# Antibody Fv design against a Musa troglodytarum hydrolase family 17 protein

Target, the hydrolase family 17 protein (possibly a single domain): MDFFSKIGSPFYINAYPFLAYKSDPDHIDNNYALFRSNAGIHDAKTGLHYDNMFDAQIDAVYAALEATGYGKMEVRVSETGWASGGDENQAGATVQNARTYNFNLRKRLFKKKGTPRRHDGQRWWSRLIFCFV

Starting Fv, with each chain numbered sequentially: VH: QVQLVQSGAEVKKPGSSVKVSCKASGGSFLSLEISWVRQAPGQGLEWMGRIYPLLGVANYAQKFQGRVTITADESTSTAYMELSSLRSEDTAVYYCASYNFLLPTGPRGFNIWGQGTMVTVSS VL: DIQMTQSPSSLSASVGDRVTITCRASQGVSYLLAWYQQKPGKAPKLLIYDADTLHTGVPSRFSGSGSGTDFTFTISSLQPEDIATYYCQQSYDSPLTFGGGTKVEIK

Modelled complex:
């Protein structure tokens, strides 16, 4: 019962397209993960089109909240980033990719554009953005 | 290559409860959807419910609503399913099954399964 | 709840035969339909998701088709290791539901 009284509060997540890319670099388009031009991915259930992984991850969370009865909950991103280096098994962890991710994310947040599922851009961005430099 | 390892077989009396664990390793626990699916001897597969560990929320098939509780513990990367008020018809193998709901190129079906946990309910 | 009606409930075929299993949903599920293989004493194994997408590592003799309410699963040339029970499953709406299964045996 107490949980339902808090449904109006935003839900904060950490979203890391880098971690998804690292887990499957042979099948995930680097451009999709870095906000670069790409063919995108079509979501068969919703009919929505995604041209970047960050929006897709946020909307996957919205879909999960809806499926569990919390469809009115706002999602905000508290942390995100891209590794600039690391050990040999950190696919895509380069200074150039980290710079590209950070630049394109900031550019996208500045335009205040929402996700395909949630067009209100002011509700999904966060002030705590970078863990890896 | 997430792997799911379940707790061992249990023999229970009618009216009692059972709690089955499902430990994830080899990947990100928080990016998983974890479902529980049971199979009575000689019968088909029956979805019981799921949890999204990232969100801490679960939902259940109506048939099990009020008897099943699904939880997750991030610190141990373990999901739990507890079924109460056991009856003989609850005798089944209980599976945890999963997919990565944050992986855009991943399958949208259960590609990761635990080994199953036999629960026998007898007097 | 979306009911999944799978047919036949069992079949027997020779090695090399084409095997076809159907799955009908009580209401439209778009393309959100998966097929699983289960051998005795083992957990199910995902073969096909999104109606027609072959999961990584699954042999190309397995295929799926359909959308909406009518779905078909095919083994183009049955092999001895394909003896198993096969299940369809919709993921369009909660609760997720499985078909009743099709037991495939060799003559």

All structures and effects here are model predictions, and none has been tested experimentally.

## The heavy-chain loops and their surroundings

Trial 1 makes heavy-chain swaps L54Y and T105N. In CDR-H2, L54 grazes target F11, I13 and V61, while T105 in CDR-H3 hydrogen-bonds to target D24 and touches H27 and I28. Set against the parent (the best design so far), the variant is predicted to bind less well. Both new side chains find hydrogen bonds to the target backbone, Y54 at N14 and N105 at H27, but these may not repay the loss of threonine's contacts.

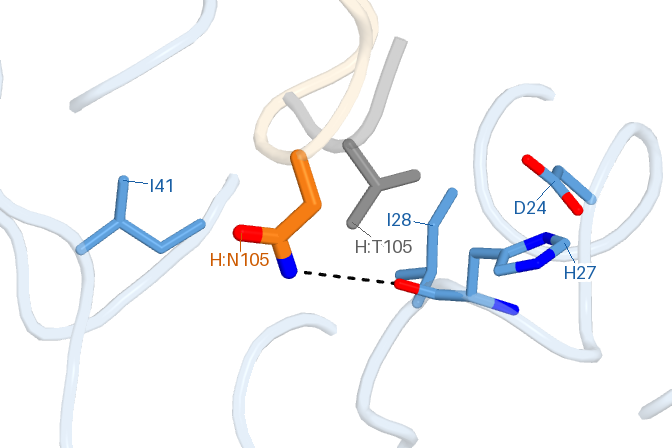
Heavy-chain T105N near target D24, H27, I28 and I41, with the old side chain gray, the new one orange and the target blue. Here and below, any dashes link polar atoms that lie close in one sampled model; the text counts only contacts that most of the models share.

Trial 2 combines heavy-chain V57I, Y99R and N111D. V57 rests against target F3, T68 and Y70, and the other two have no lasting contact. Predicted affinity is about the same, so the parent stays. The pose shifts and I57 trades target F3 for F11, with gains and losses elsewhere that may cancel.

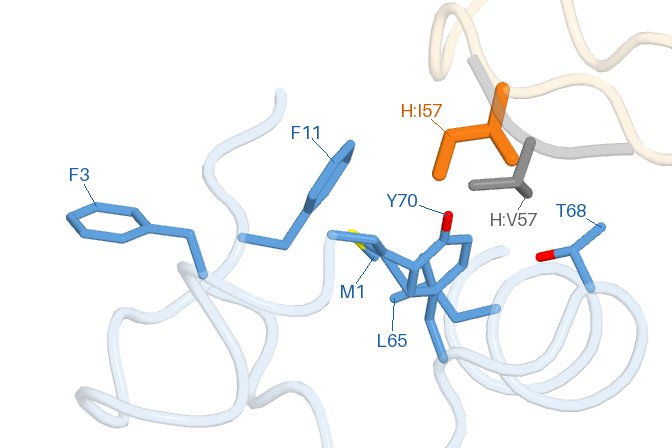
Heavy-chain V57I among target F3, F11, T68 and Y70.

Trial 3 pairs heavy-chain Y52N, at a ring lying against target A64 and T68, with light-chain L32V, which touches target K45. The modelled complex appears far less stable than the parent's. No reliable pose emerges, perhaps because asparagine cannot cover the helix as tyrosine does.

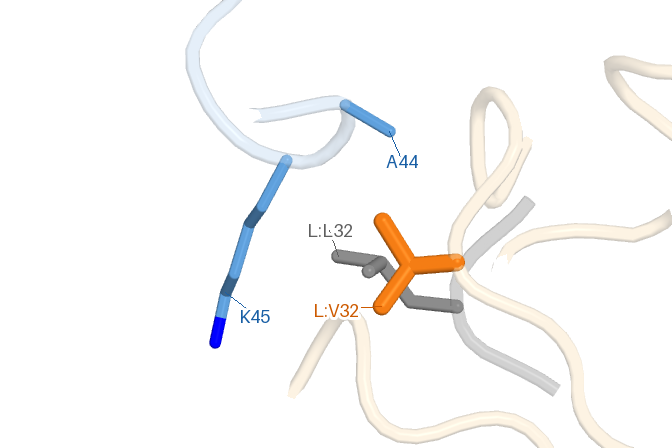
Light-chain L32V beside target A44 and K45.

Trial 4 tries heavy-chain F101P and T105L. F101 covers target A60 and V61, and T105 still bonds to target D24. The pair is predicted to leave a far poorer binder, with no dependable pose. Proline removes a ring and constrains the loop, while leucine removes a hydroxyl, so either could be responsible.

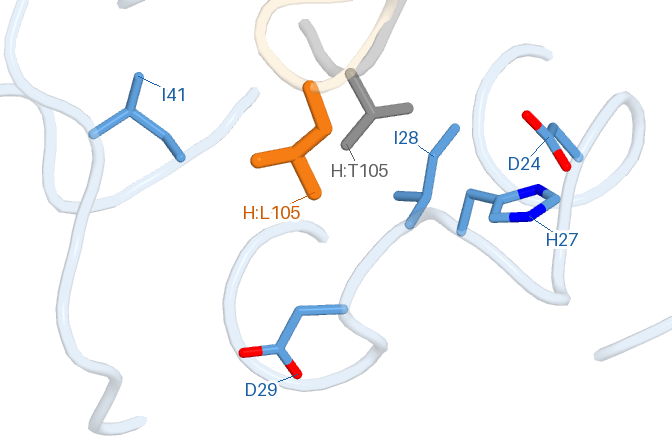
Heavy-chain T105L near target D24, H27 and I28.

Trial 5 makes heavy-chain R50L and L103W. R50 only brushes target A67, and L103 contacts target A20. Predicted binding is superior, and this becomes the parent. L50 makes no steady contact, whereas W103 spreads across target L19, A20 and Q57. That broader cover is a plausible reason, though neither swap is tried alone.

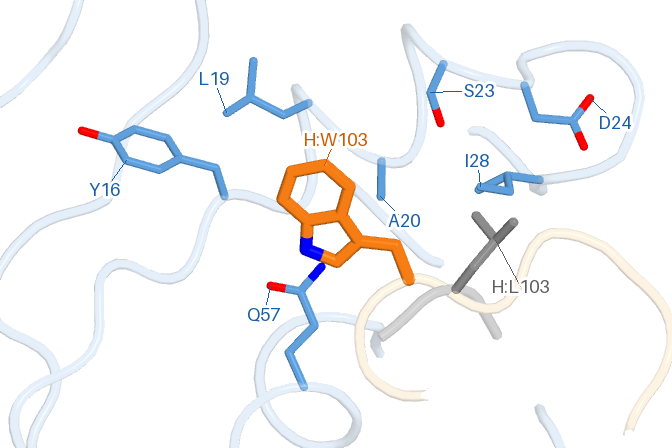
Heavy-chain L103W near target L19, A20 and Q57.

Trial 6 changes heavy-chain neighbours with L102H and W103T. L102 leans on target Q57, and W103 on L19, A20 and Q57. The swaps severely compromise predicted affinity. The model cannot place the variant with confidence, possibly because two greasy side chains give way to polar ones.

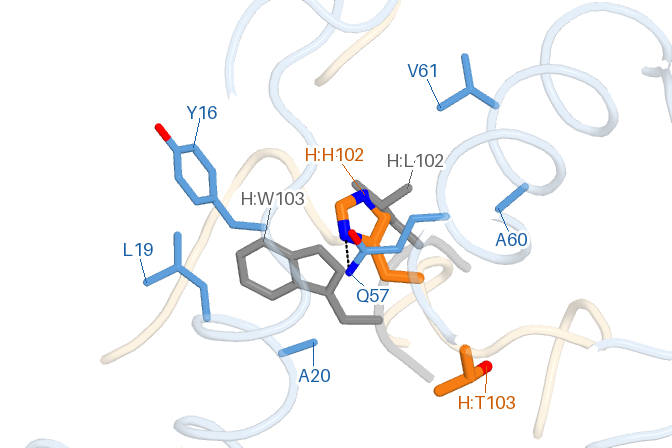
Heavy-chain L102H and W103T near target L19, A20 and Q57.

Trial 7 combines heavy-chain N59Q and L102T. In this parent, N59 hydrogen-bonds to the backbone of target A67, and L102 meets Q57. The modelled complex appears much less stable, and its pose is uncertain. Losing the leucine is again a suspect, although the longer glutamine could also misplace its amide.

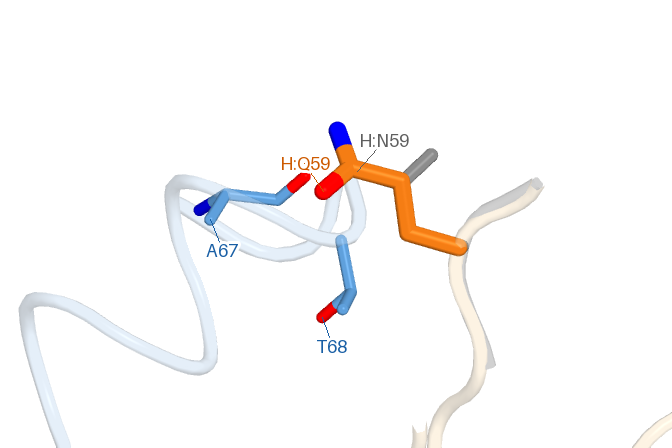
Heavy-chain N59Q near target A67 and T68, with the variant laid onto the parent's pose.

## The target helix and the A44–K45 loop

Trial 8 makes heavy-chain V57I and T105G with light-chain L32Y. The old residues touch target F3, T68 and Y70 (V57), I28 (T105) and K45 (L32). The result is predicted to be a far poorer binder. Y32 adds a hydrogen bond to the K45 backbone, but I57 loses F3 and G105 only skims target I41. Glycine may also loosen CDR-H3.

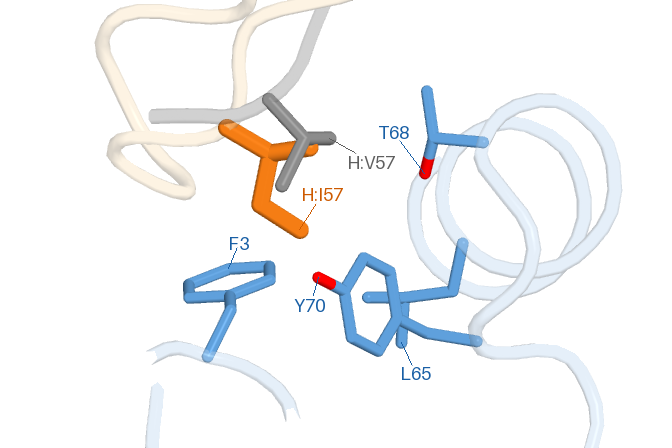
Heavy-chain V57I near target F3, T68 and Y70.

Trial 9 tries heavy-chain V57I again, with W103L and T105F. The parent's V57 and T105 sit as before, and W103 spans target L19, A20 and Q57. Computed binding is inferior to the parent's. F105 reaches target I28, Y32 and I41, but I57 again loses F3 and L103 scarcely meets A20 and I28. Added bulk at 105 apparently cannot offset the thinner cover nearby.

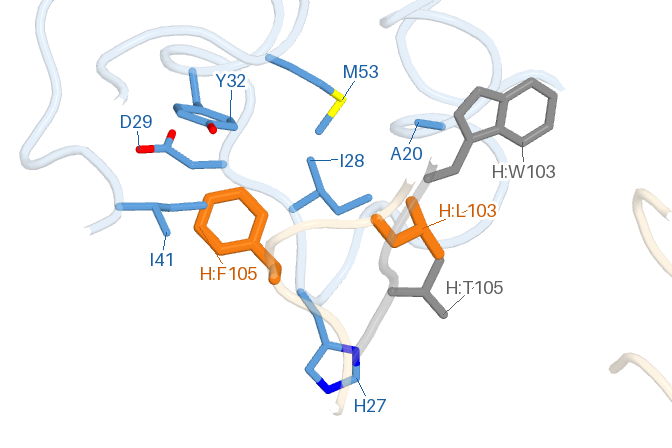
Heavy-chain T105F and W103L near target A20, I28, Y32 and I41, with the old binder laid onto the new pose.

Trial 10 pairs heavy-chain Y52N with light-chain D93N. Y52 lies against target A64 and T68, while D93 in CDR-L3 hardly reaches target K45. Predicted affinity drops sharply, and no trustworthy pose is found. Y52N has now done this with two different partners, which suggests the ring matters.

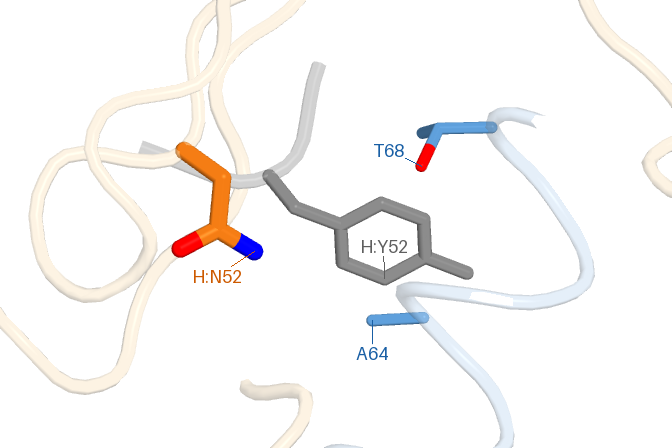
Heavy-chain Y52N beside target A64 and T68.

Trial 11 makes heavy-chain L55F and F101Q. L55 nestles among target F11, A64 and L65, and F101 covers A60, V61 and A64. The modelled complex appears far less stable and has no convincing pose. Phenylalanine may crowd the leucine's site, and glutamine seems a poor match for a nonpolar helix face.

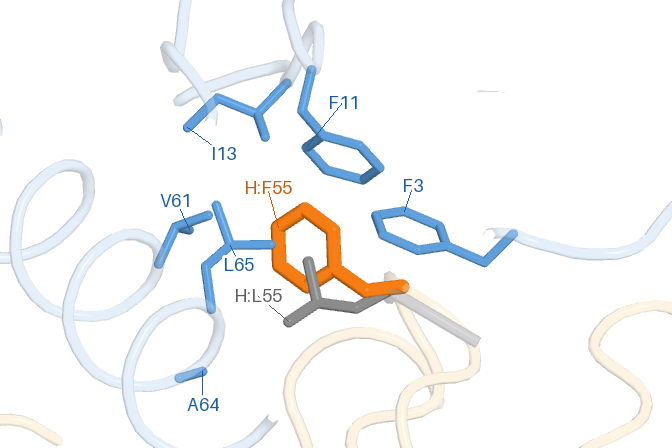
Heavy-chain L55F near target F11, A64 and L65, with the variant laid onto the parent's pose.

Trial 12 combines heavy-chain A58P and light-chain L32A. A58 grazes target T68, and L32 contacts target K45. The pair is predicted to give a better binder and is carried forward. P58 and A32 keep those contacts, while light-chain D50 now meets target A44 and light-chain S91 gains a backbone hydrogen bond with K45. Alanine may let the light chain settle closer, and proline may stiffen CDR-H2.

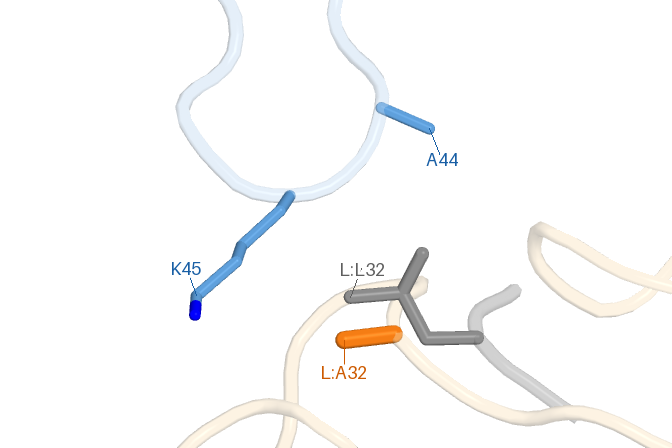
Light-chain L32A beside target A44 and K45.

## CDR-H3 and the edges of the interface

Trial 13 makes heavy-chain L50R, W103Y and P104A. L50 has no steady contact, W103 touches target L19 and A20 and now hydrogen-bonds to S23, and P104 meets target A56. Predicted binding is superior, making this the parent. Y103 keeps only A20, A104 loses contact and the restored R50 brushes A67. However, heavy-chain T105 gains a hydrogen bond to target Y32 and a contact with Y50, and heavy-chain P107 reaches target K45, although the light-chain S91 bond goes. Removing the proline at 104 may let the loop reseat itself.

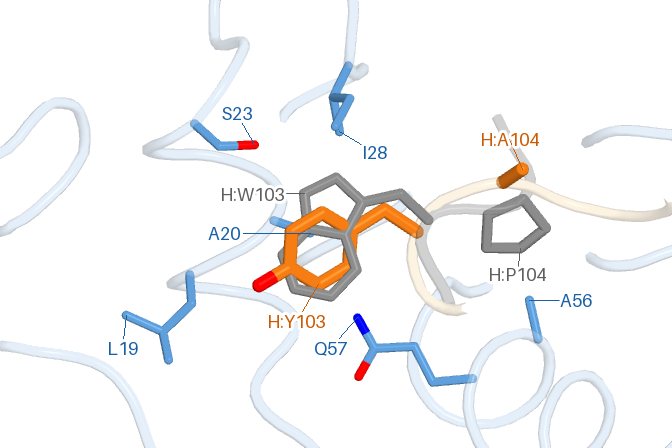
Heavy-chain W103Y and P104A near target L19, A20, S23 and A56.

Trial 14 tries heavy-chain Y52W and L102Q, where Y52 contacts target A64 and T68 and L102 contacts Q57. The swaps greatly reduce predicted affinity. W52 adds target A67, but Q102 only skims the helix. Heavy-chain T105 loses its bond to target Y32, and heavy-chain P107 leaves K45. A polar residue at 102 may unseat CDR-H3, though the bigger ring could contribute.

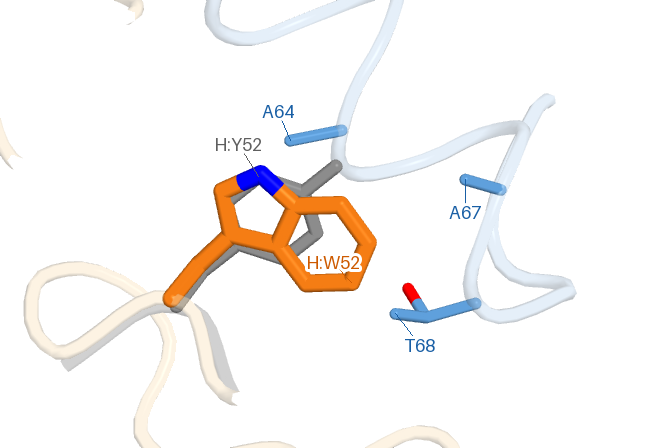
Heavy-chain Y52W against target A64, A67 and T68.

Trial 15 pairs heavy-chain L54R with light-chain Y31R. L54 touches target F11, and Y31 touches target A44 and shares a backbone-to-backbone hydrogen bond with it. The modelled complex appears as stable as the parent, which is kept. Both arginines preserve these contacts, and R54 adds a bond to the target Y12 backbone without evident benefit. The bond at 31 uses no side-chain atoms, which may explain the tolerance there.

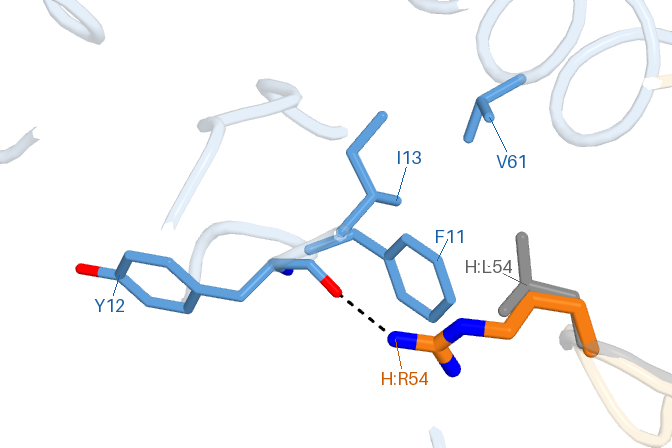
Heavy-chain L54R near target F11 and Y12.

Trial 16 makes heavy-chain N59S with light-chain D50I and T56P. N59 brushes target A67 and T68, D50 rests against target A44, and T56 grazes target H27. The variant is predicted to be a poorer binder. S59 contacts T68, but I50 and P56 have no steady contact, and light-chain S30 and Y31 lose their backbone bonds to K45 and A44. A weaker grip on that loop is the likely cost.

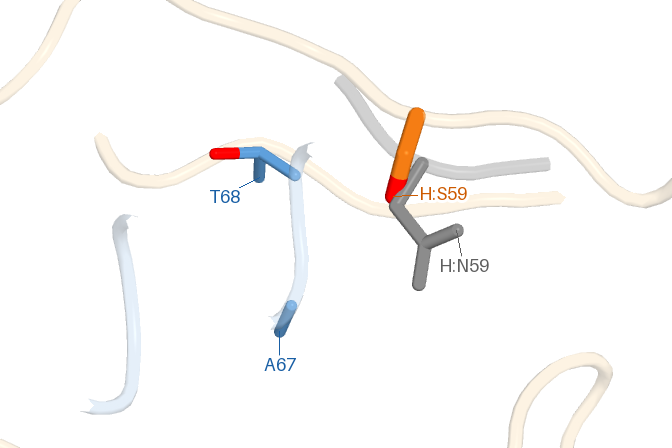
Heavy-chain N59S near target A67 and T68.

## The whole interface

The best design comes from trial 13. It differs from the start by heavy-chain A58P, L103Y and P104A and light-chain L32A, and is predicted to bind far better, with a confidently modelled interface.

Final Fv: VH: QVQLVQSGAEVKKPGSSVKVSCKASGGSFLSLEISWVRQAPGQGLEWMGRIYPLLGVPNYAQKFQGRVTITADESTSTAYMELSSLRSEDTAVYYCASYNFLYATGPRGFNIWGQGTMVTVSS VL: DIQMTQSPSSLSASVGDRVTITCRASQGVSYALAWYQQKPGKAPKLLIYDADTLHTGVPSRFSGSGSGTDFTFTISSLQPEDIATYYCQQSYDSPLTFGGGTKVEIK

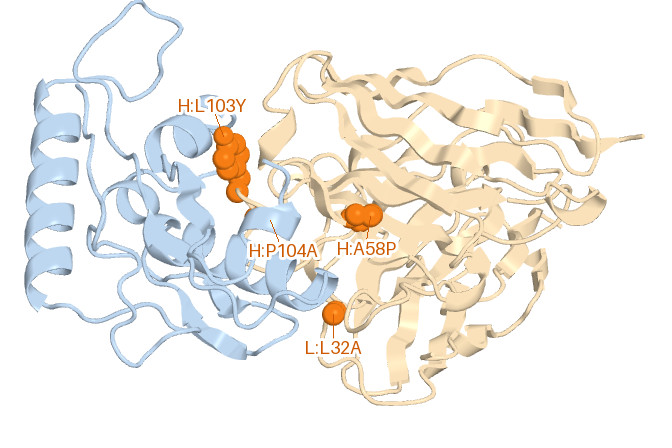
The final complex, with the target pale blue, the binder pale orange and side chains that differ from the start as orange spheres.

The predictions favor hydrophobic cover of the target helix from Q57 to T68 and of nearby F11, supplied by heavy-chain Y52, L55, V57, F101 and L102. They also favor an aromatic at heavy-chain 103 over target A20, and a threonine at 105, whose hydroxyl can reach target Y32. On the light chain, they favor a small residue at 32 and keeping D50, with S30, Y31 and Y92 making backbone-mediated hydrogen bonds to target A44 and K45.

The swaps to avoid are those that put polar side chains at heavy-chain 101 or 102, remove the ring at 52, or replace T105. Every trial changes several residues, so these preferences are inferences, and an extra hydrogen bond or contact is no guarantee of better predicted binding.